The target is a PIN domain-containing protein from Methanospirillum.

Target sequence: MKNSIIVDTSALIAYFIQSEKKHQCINSYIKTHPKQEWIIVSTVFSEIMTWLRLKVHPRHAIPIGSFLREQCYYHPITPSEDEVTWDIYKTYSDKKWSFTDCSLLAVSKEENVPLILSIDHHFHQMKSFGVTVVPDE

Starting minibinder: NHLGKVDRIVLPMLKEAYENIDSYTYQDLVEGKGVMDPLLFFVTNEKVRKQAEKMIKKLKKLIKEKEAESKKTGIPPDN

The two are predicted to dock like this:
Amino acid sequence: MKNSIIVDTSALIAYFIQSEKKHQCINSYIKTHPKQEWIIVSTVFSEIMTWLRLKVHPRHAIPIGSFLREQCYYHPITPSEDEVTWDIYKTYSDKKWSFTDCSLLAVSKEENVPLILSIDHHFHQMKSFGVTVVPDE
Amino acid sequence: NHLGKVDRIVLPMLKEAYENIDSYTYQDLVEGKGVMDPLLFFVTNEKVRKQAEKMIKKLKKLIKEKEAESKKTGIPPDN
């Protein structure tokens, strides 16, 4: 129904914390899709807020957190999505997929949002869930 | 003259930067530019945009000055 994309932690880090090559890739995608709504899943929000405070500098957590909650679509994981996440996590125990990765698959399925913005190579393993990872290589 | 959501996020960032920039380390400058620059894409108020662009230009200048000093002395930039 909406032109929406689920945004992974790796894309947010590349966008704001600027590891040069990956930043340019993410920035180019964002600038060419200005009306696309960003879905910020609560698991991703927890990861980026923790990372900014512990690994960067606390002064950036509030500005970035405010952007993610106010300019983007903040999506608290639902009870149904939480159960699907746990089922995926248990089923694919041989994969190095984080709980957060599994939660994005669950949200993608339950909310019918197939697009994921990420630079993480793990998501190529998840195409069988019907997800499409951008930007393209 | 309306303030959008990101305009309201950027204005306090600009105030903090203007008040404290003389005490920023090299890392503070790089991180501050890195966070502010992407947010400009979402700024909608023209006065906020111009203030942010001016601050980013100032941050770039200070970053280059610290890098040039480090190169001249062989001492890494301050953190």
């Amino acid at each position: 129904m909406k032109n929406s994309i689920i945004v992974d932690t790796s894309a947010l880090i590349a966008y704001f914390i600027q590891s040069e090559k990956k930043h340019q890739c993410i920035n180019s995608y964002i600038k060419t899709h200005p009306k696309q709504e960003w879905i910020i899943v609560s698991t991703v929000f927890s990861e980026i807020m923790t990372w900014l405070r512990l690994k960067v500098h606390p002064r950036h957590a509030i500005p970035i957190g405010s952007f993610l909650r106010e300019q983007c679509y903040y999506h608290p994981i639902t009870p149904s999505e939480d159960e699907v996440t746990w089922d995926i996590y248990k089923t694919y125990s041989d994969k190095k997929w984080s709980f957060t990765d599994c939660s994005l698959l669950a949200v993608s399925k339950e909310e019918n949002v197939p697009l994921i913005l990420s630079i993480d190579h793990h998501f190529h393993q998840m195409k069988s869930f019907g997800v499409t990872v951008v930007p393209d290589e | 003259n309306h303030l959008g959501k990101v305009d309201r996020i950027v204005l306090p960032m600009l105030k903090e930067a203007y008040e404290n920039i003389d005490s920023y380390t090299y890392q503070d400058l790089v991180e501050g530019k890195g966070v502010m620059d992407p947010l400009l894409f979402f700024v909608t108020n023209e006065k906020v945009r111009k203030q942010a662009e001016k601050m980013i230009k100032k941050l770039k200048k200070l970053i280059k000055e610290k890098e040039a000093e480090s190169k001249k002395t062989g001492i890494p930039p301050d953190n």

Every structure and outcome here is computed rather than measured, with each effect judged by comparing predicted interfaces.

## Trial 1: I9 and F42

What happens with I9->F in the binder's first helix and F42->V in its second? Predicted affinity decreases sharply, so the starting design remains the parent, the best design so far. Binder I9 lies against target P63, S66 and F67, and binder F42 against target Y15, W38, F67 and Q71. The variant cannot be placed reliably, perhaps because resizing both side chains spoils the fit around F67.

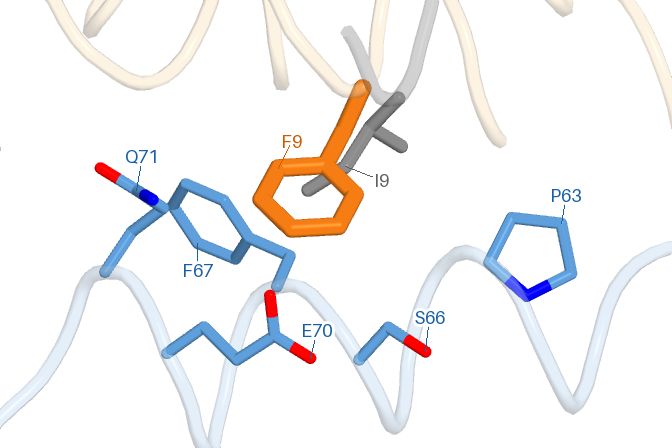
I9->F near target P63, S66 and F67, with the old side chain gray, the new one orange and target residues blue. Only one of the repeated predictions is pictured each time, with dashes for its possible hydrogen bonds; the text follows the consensus of the predictions, so the two can differ.

## Trial 2: G32 and F41

How do G32->M and F41->N, both in the second helix, fare? Predicted affinity increases, and both enter the parent. Where glycine only grazes target H60, methionine rests against it. Binder position 41 trades contact with target I30, K31 and P34 for a hydrogen bond to target Y15. Elsewhere, binder E16 reaches target R59, and binder E31 gains a hydrogen bond to the backbone of target H57. Added packing and polar pairing may both contribute.

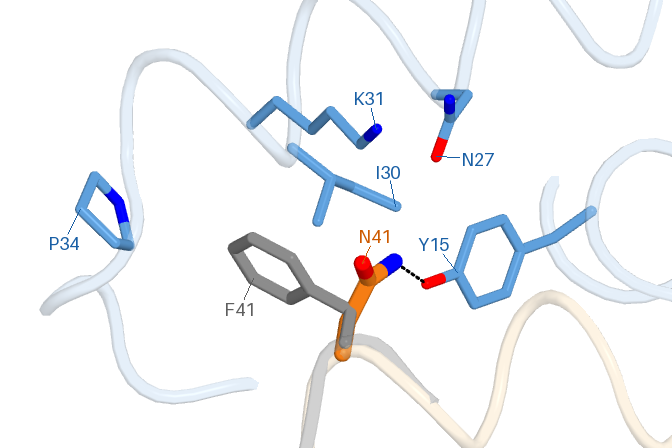
F41->N beside target Y15, I30, K31 and P34.

## Trial 3: E31 and L39

What follows from E31->L and L39->M in the second helix? There is a large decrease in predicted affinity, and the parent stays. Binder E31 touches target V56 and H60 besides bonding to H57, while binder L39 sits against target F16 and F67. The new contacts are uncertain, but flexible methionine may fit those aromatic rings less well than branched leucine.

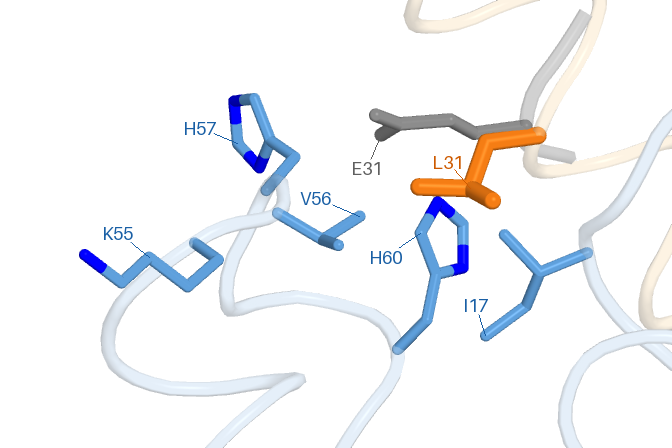
E31->L with target V56, H57 and H60.

## Trial 4: D28 and L39

What if the second helix takes D28->E and L39->Q? Predicted affinity decreases greatly, and neither edit is kept. In the parent, D28 forms a salt bridge with target R59. Glutamate keeps the charge but lengthens the reach, while glutamine would bring a polar amide to target F16 and F67. Either could explain why no dependable binding arrangement emerges.

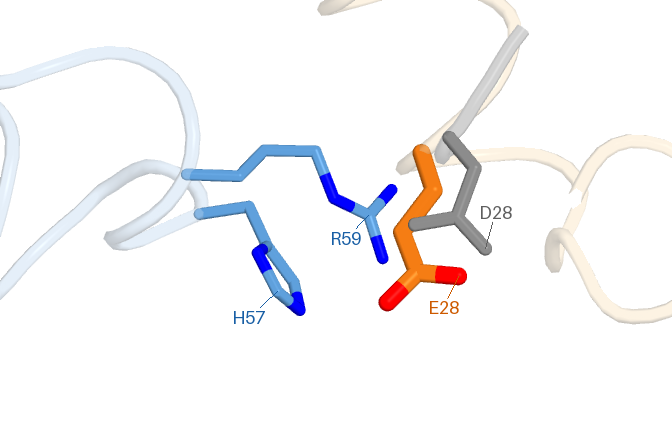
D28->E near target H57 and R59.

## Trial 5: M32 and N45

How does the binder respond to M32->R in the second helix and N45->D in a loop? Its predicted affinity decreases steeply, so both are dropped. Binder position 32 moves from target H60 to target R59, bringing two positive charges together. Binder E16 loses its salt bridge to R59, while binder E31 gives up target H57 for bonds to R59 and H60. Repulsion plausibly drives this rearrangement, since position 45 has no lasting target contact in either form.

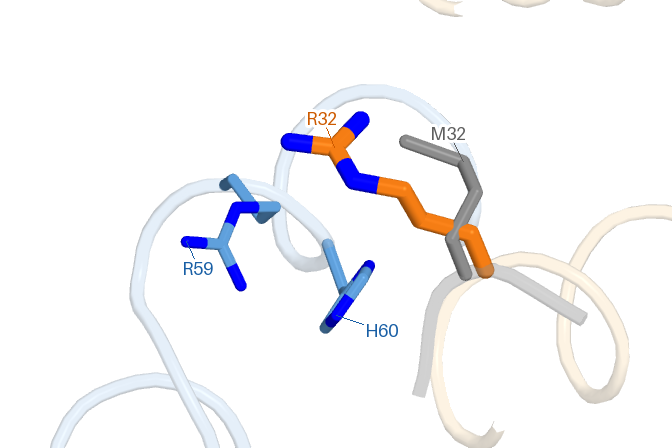
M32->R beside target R59 and H60.

## Trial 6: Y24 and E31

What comes of Y24->D in a loop and E31->Y in the second helix? Predicted affinity decreases substantially, leaving the parent in place. Binder D24 forms a salt bridge with target R59, which tyrosine only brushes. Binder Y31 keeps target V56 and H60 and adds I17, but loses the H57 hydrogen bond, and binder V35 leaves target H60. These mixed changes do not clearly explain so large a loss.

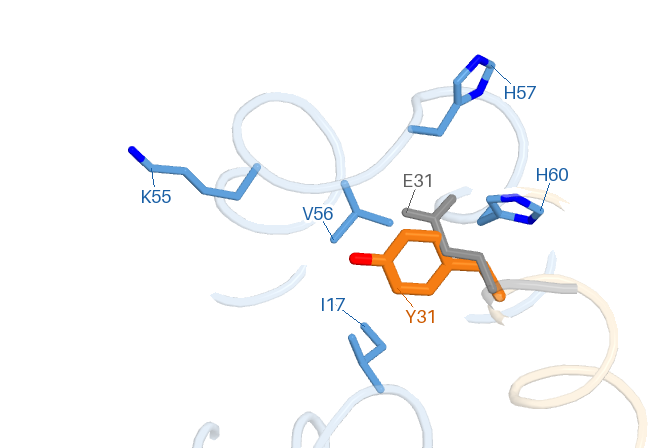
E31->Y among target I17, V56, H57 and H60.

## Trial 7: Y24 and P38

Where do the loop edit Y24->W and the second-helix edit P38->K lead? To a large decrease in predicted affinity, and both are discarded. Binder P38 nestles against target Y15 and F16, its backbone hydrogen-bonded to Y15. A long, charged lysine may suit this aromatic spot poorly, though the variant's placement is unresolved and the bulky tryptophan could also matter.

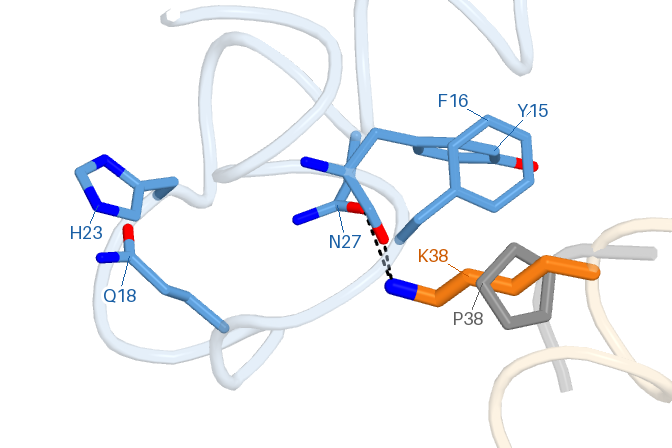
P38->K near target Y15 and F16.

## Trial 8: E31 and F42

What do E31->P and F42->L do in the second helix? They sharply decrease predicted affinity and are not carried forward. No trustworthy complex is predicted. Proline lacks the backbone amide hydrogen and may distort the helix beside target V56 and H60, while leucine offers target W38, F67 and Q71 less surface than phenylalanine.

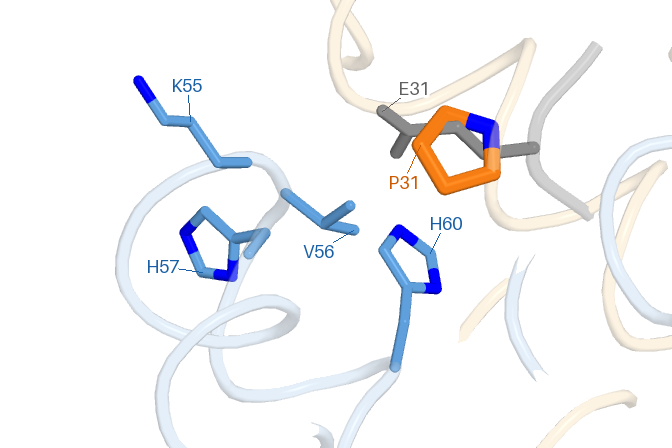
E31->P beside target V56, H57 and H60.

## Trial 9: D28 and P38

How about D28->Q with P38->T in the same helix? Predicted affinity decreases by a wide margin, and the parent stands. Neutral glutamine cannot keep the salt bridge to target R59, and branched, polar threonine may sit awkwardly against target Y15 and F16. Both are inferences, as the variant's position is uncertain.

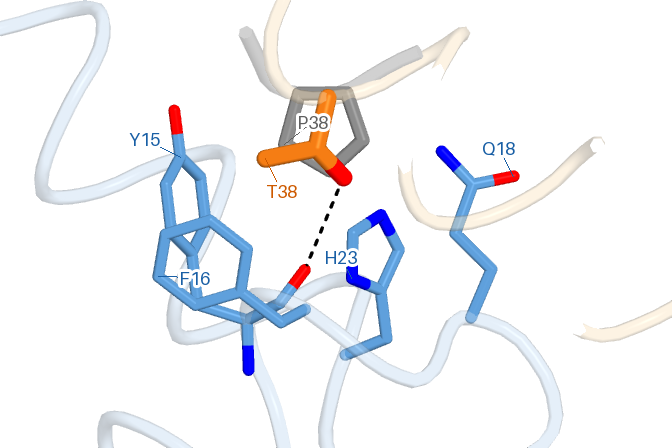
P38->T with target Y15 and F16.

## Trial 10: I9 and F42

What results from I9->T in the first helix and F42->K in the second? A steep decrease in predicted affinity rules the pair out. Both original residues touch target F67. The variant has no reliable placement, possibly because a hydroxyl and a charge are costly to bury against this largely nonpolar surface.

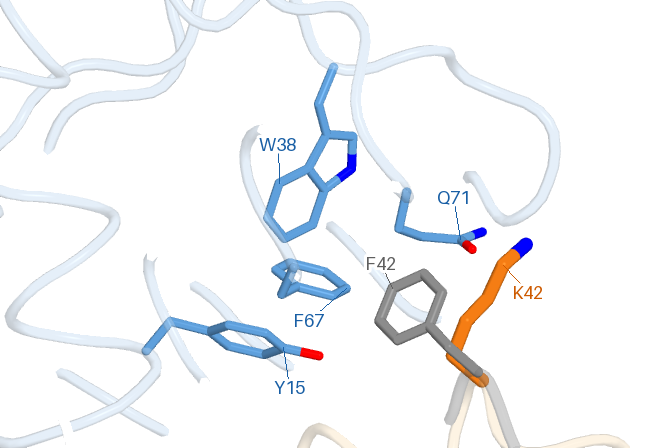
F42->K laid onto the parent's pose, near target Y15, W38, F67 and Q71.

## Trial 11: V6 and P38

What is the effect of V6->Y in the first helix and P38->W in the second? Predicted affinity decreases heavily, and the parent is retained. Binder V6 meets target F67 and Q71, and binder P38 meets target Y15 and F16. Large rings may crowd sites that compact residues already fill, although the prediction is too uncertain to show this.

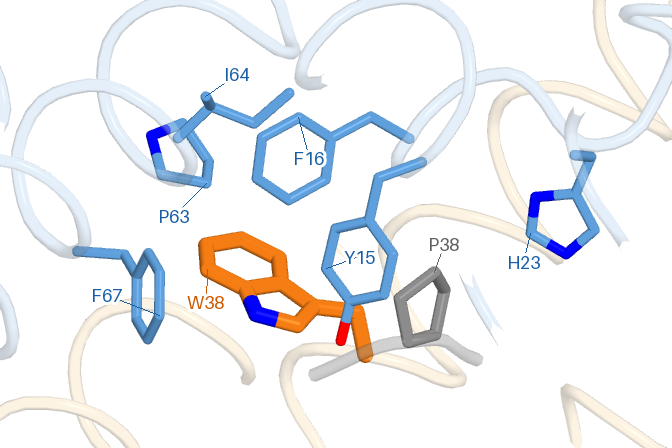
P38->W among target Y15, F16, I64 and F67.

## Trial 12: L39 and F42

How does the second helix take L39->Q together with F42->K? The decrease in predicted affinity is large, and neither edit survives. The parent's two hydrophobic side chains cover target F16, W38 and F67. Polar replacements probably weaken that cluster, consistent with the lack of a well-defined complex.

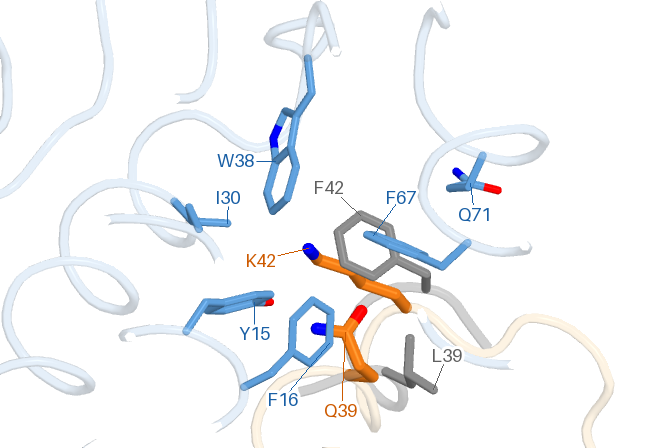
L39->Q and F42->K laid onto the parent's pose, with target F16, W38 and F67.

## Trial 13: D28 and F42

What changes with the second-helix edits D28->Y and F42->L? Predicted affinity decreases strongly, so the parent continues. Tyrosine removes the charge that pairs with target R59, and leucine removes the ring beside target W38 and F67. Without a credible model of the new contacts, the loss cannot be divided between them.

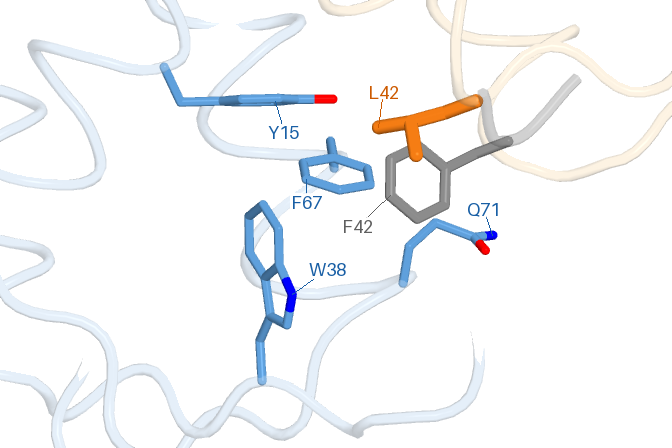
F42->L near target Y15, W38, F67 and Q71.

## Trial 14: V35 and L39

What about V35->L and L39->E, also in the second helix? The pair greatly decreases predicted affinity and is set aside. Binder V35 fits against target H60 and I64, where leucine would need more room. Glutamate would put a charge against target F16 and F67, a likely penalty, though the variant's contacts remain unresolved.

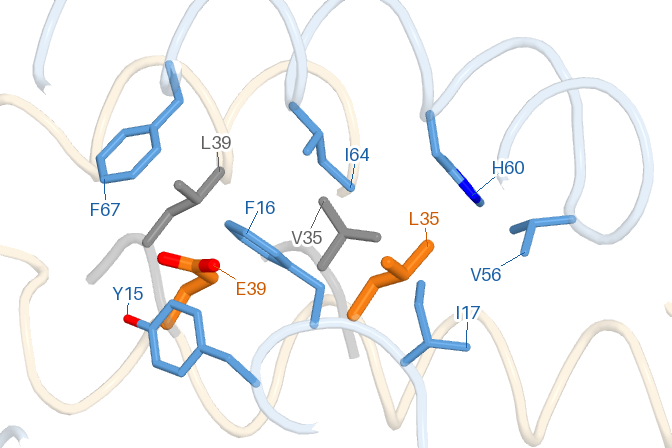
V35->L and L39->E with target F16, H60, I64 and F67.

## Trial 15: E31 and P38

What happens when E31->L is paired with P38->A in the second helix? Predicted affinity increases, and this becomes the parent. Binder L31 keeps contact with target V56 and H60 without the H57 hydrogen bond. Small, helix-friendly A38 preserves proline's contacts with target Y15 and F16, including the backbone bond.

Binder Y24 now meets target R59, binder D28 hydrogen-bonds to target H60, and binder N41 touches target K31, while binder K5 and V35 lose packing against target E70 and H60, respectively. Since E31->L is accepted here, L39->M looks the likelier cause of the loss in trial 3.

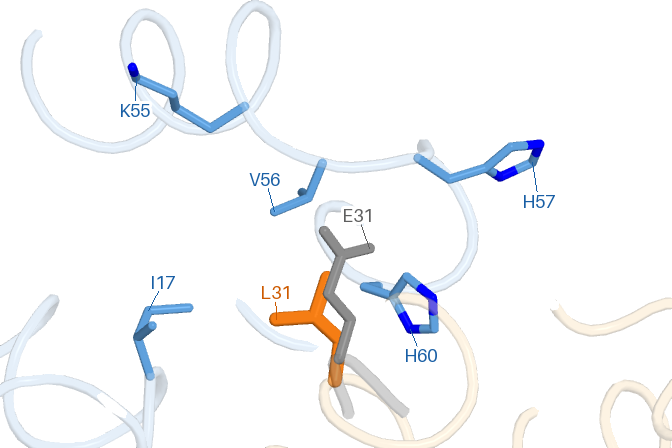
E31->L beside target I17, V56, H57 and H60.

## Trial 16: P12 and D37

How do P12->K in the first helix and D37->E in the second turn out? They bring an increase in predicted affinity, and both are kept. Binder position 12 has no consistent target contact before or after, and E37 loses aspartate's hydrogen bond to target Q18. Binder K5 regains its packing against target E70. The contacts explain little, but both new residues favor helices more than the old ones and may steady the binder.

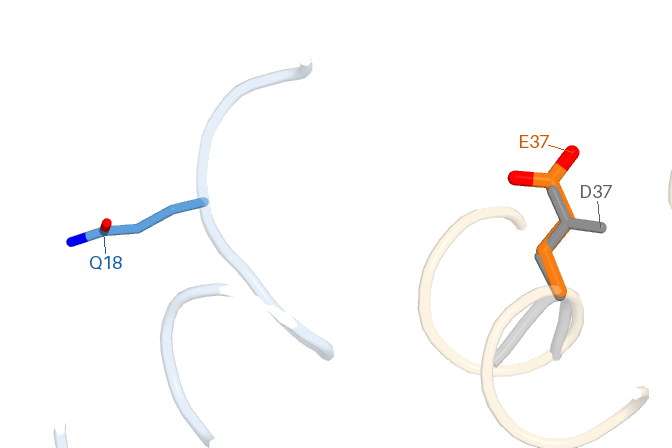
D37->E near target Q18.

## What the target favors

The best design comes from trial 16 and carries P12->K, E31->L, G32->M, D37->E, P38->A and F41->N. Its interface is confidently modelled, and its predicted affinity is far above that of the start.

Final sequence: NHLGKVDRIVLKMLKEAYENIDSYTYQDLVLMKGVMEALLNFVTNEKVRKQAEKMIKKLKKLIKEKEAESKKTGIPPDN

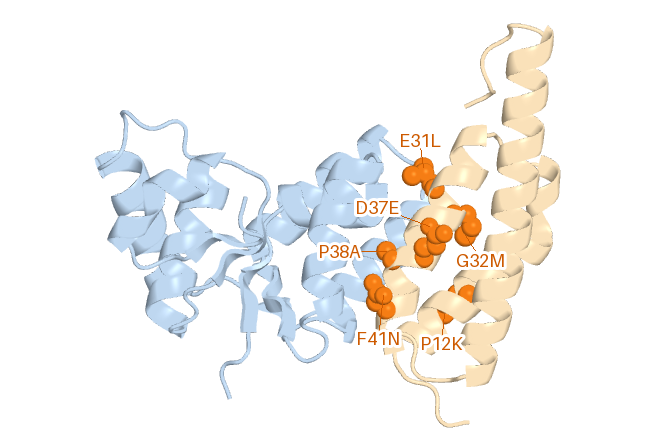
The final complex, with the target pale blue, the binder pale orange and side chains that differ from the start as orange spheres.

The predictions favor a hydrophobic core of binder V6, I9, L39 and F42 around target F67, extending to Y15, F16, W38 and P63, with binder M13 on target P63 and binder V35 on target I64. Every variant replacing L39 or F42 fares far worse, even with conservative substitutions, although each carries a second edit.

Around target R59, they favor acidic binder residues E16 and D28, with Y24 alongside. Near target H60, nonpolar L31 and M32 fit well. Beside target Y15, they favor a compact alanine or proline at binder position 38 and a hydrogen-bonding asparagine at 41. They argue against polar or oversized side chains in the core, bulk at 38, proline at 31, a positive charge at 32, and removing the negative charge at 28.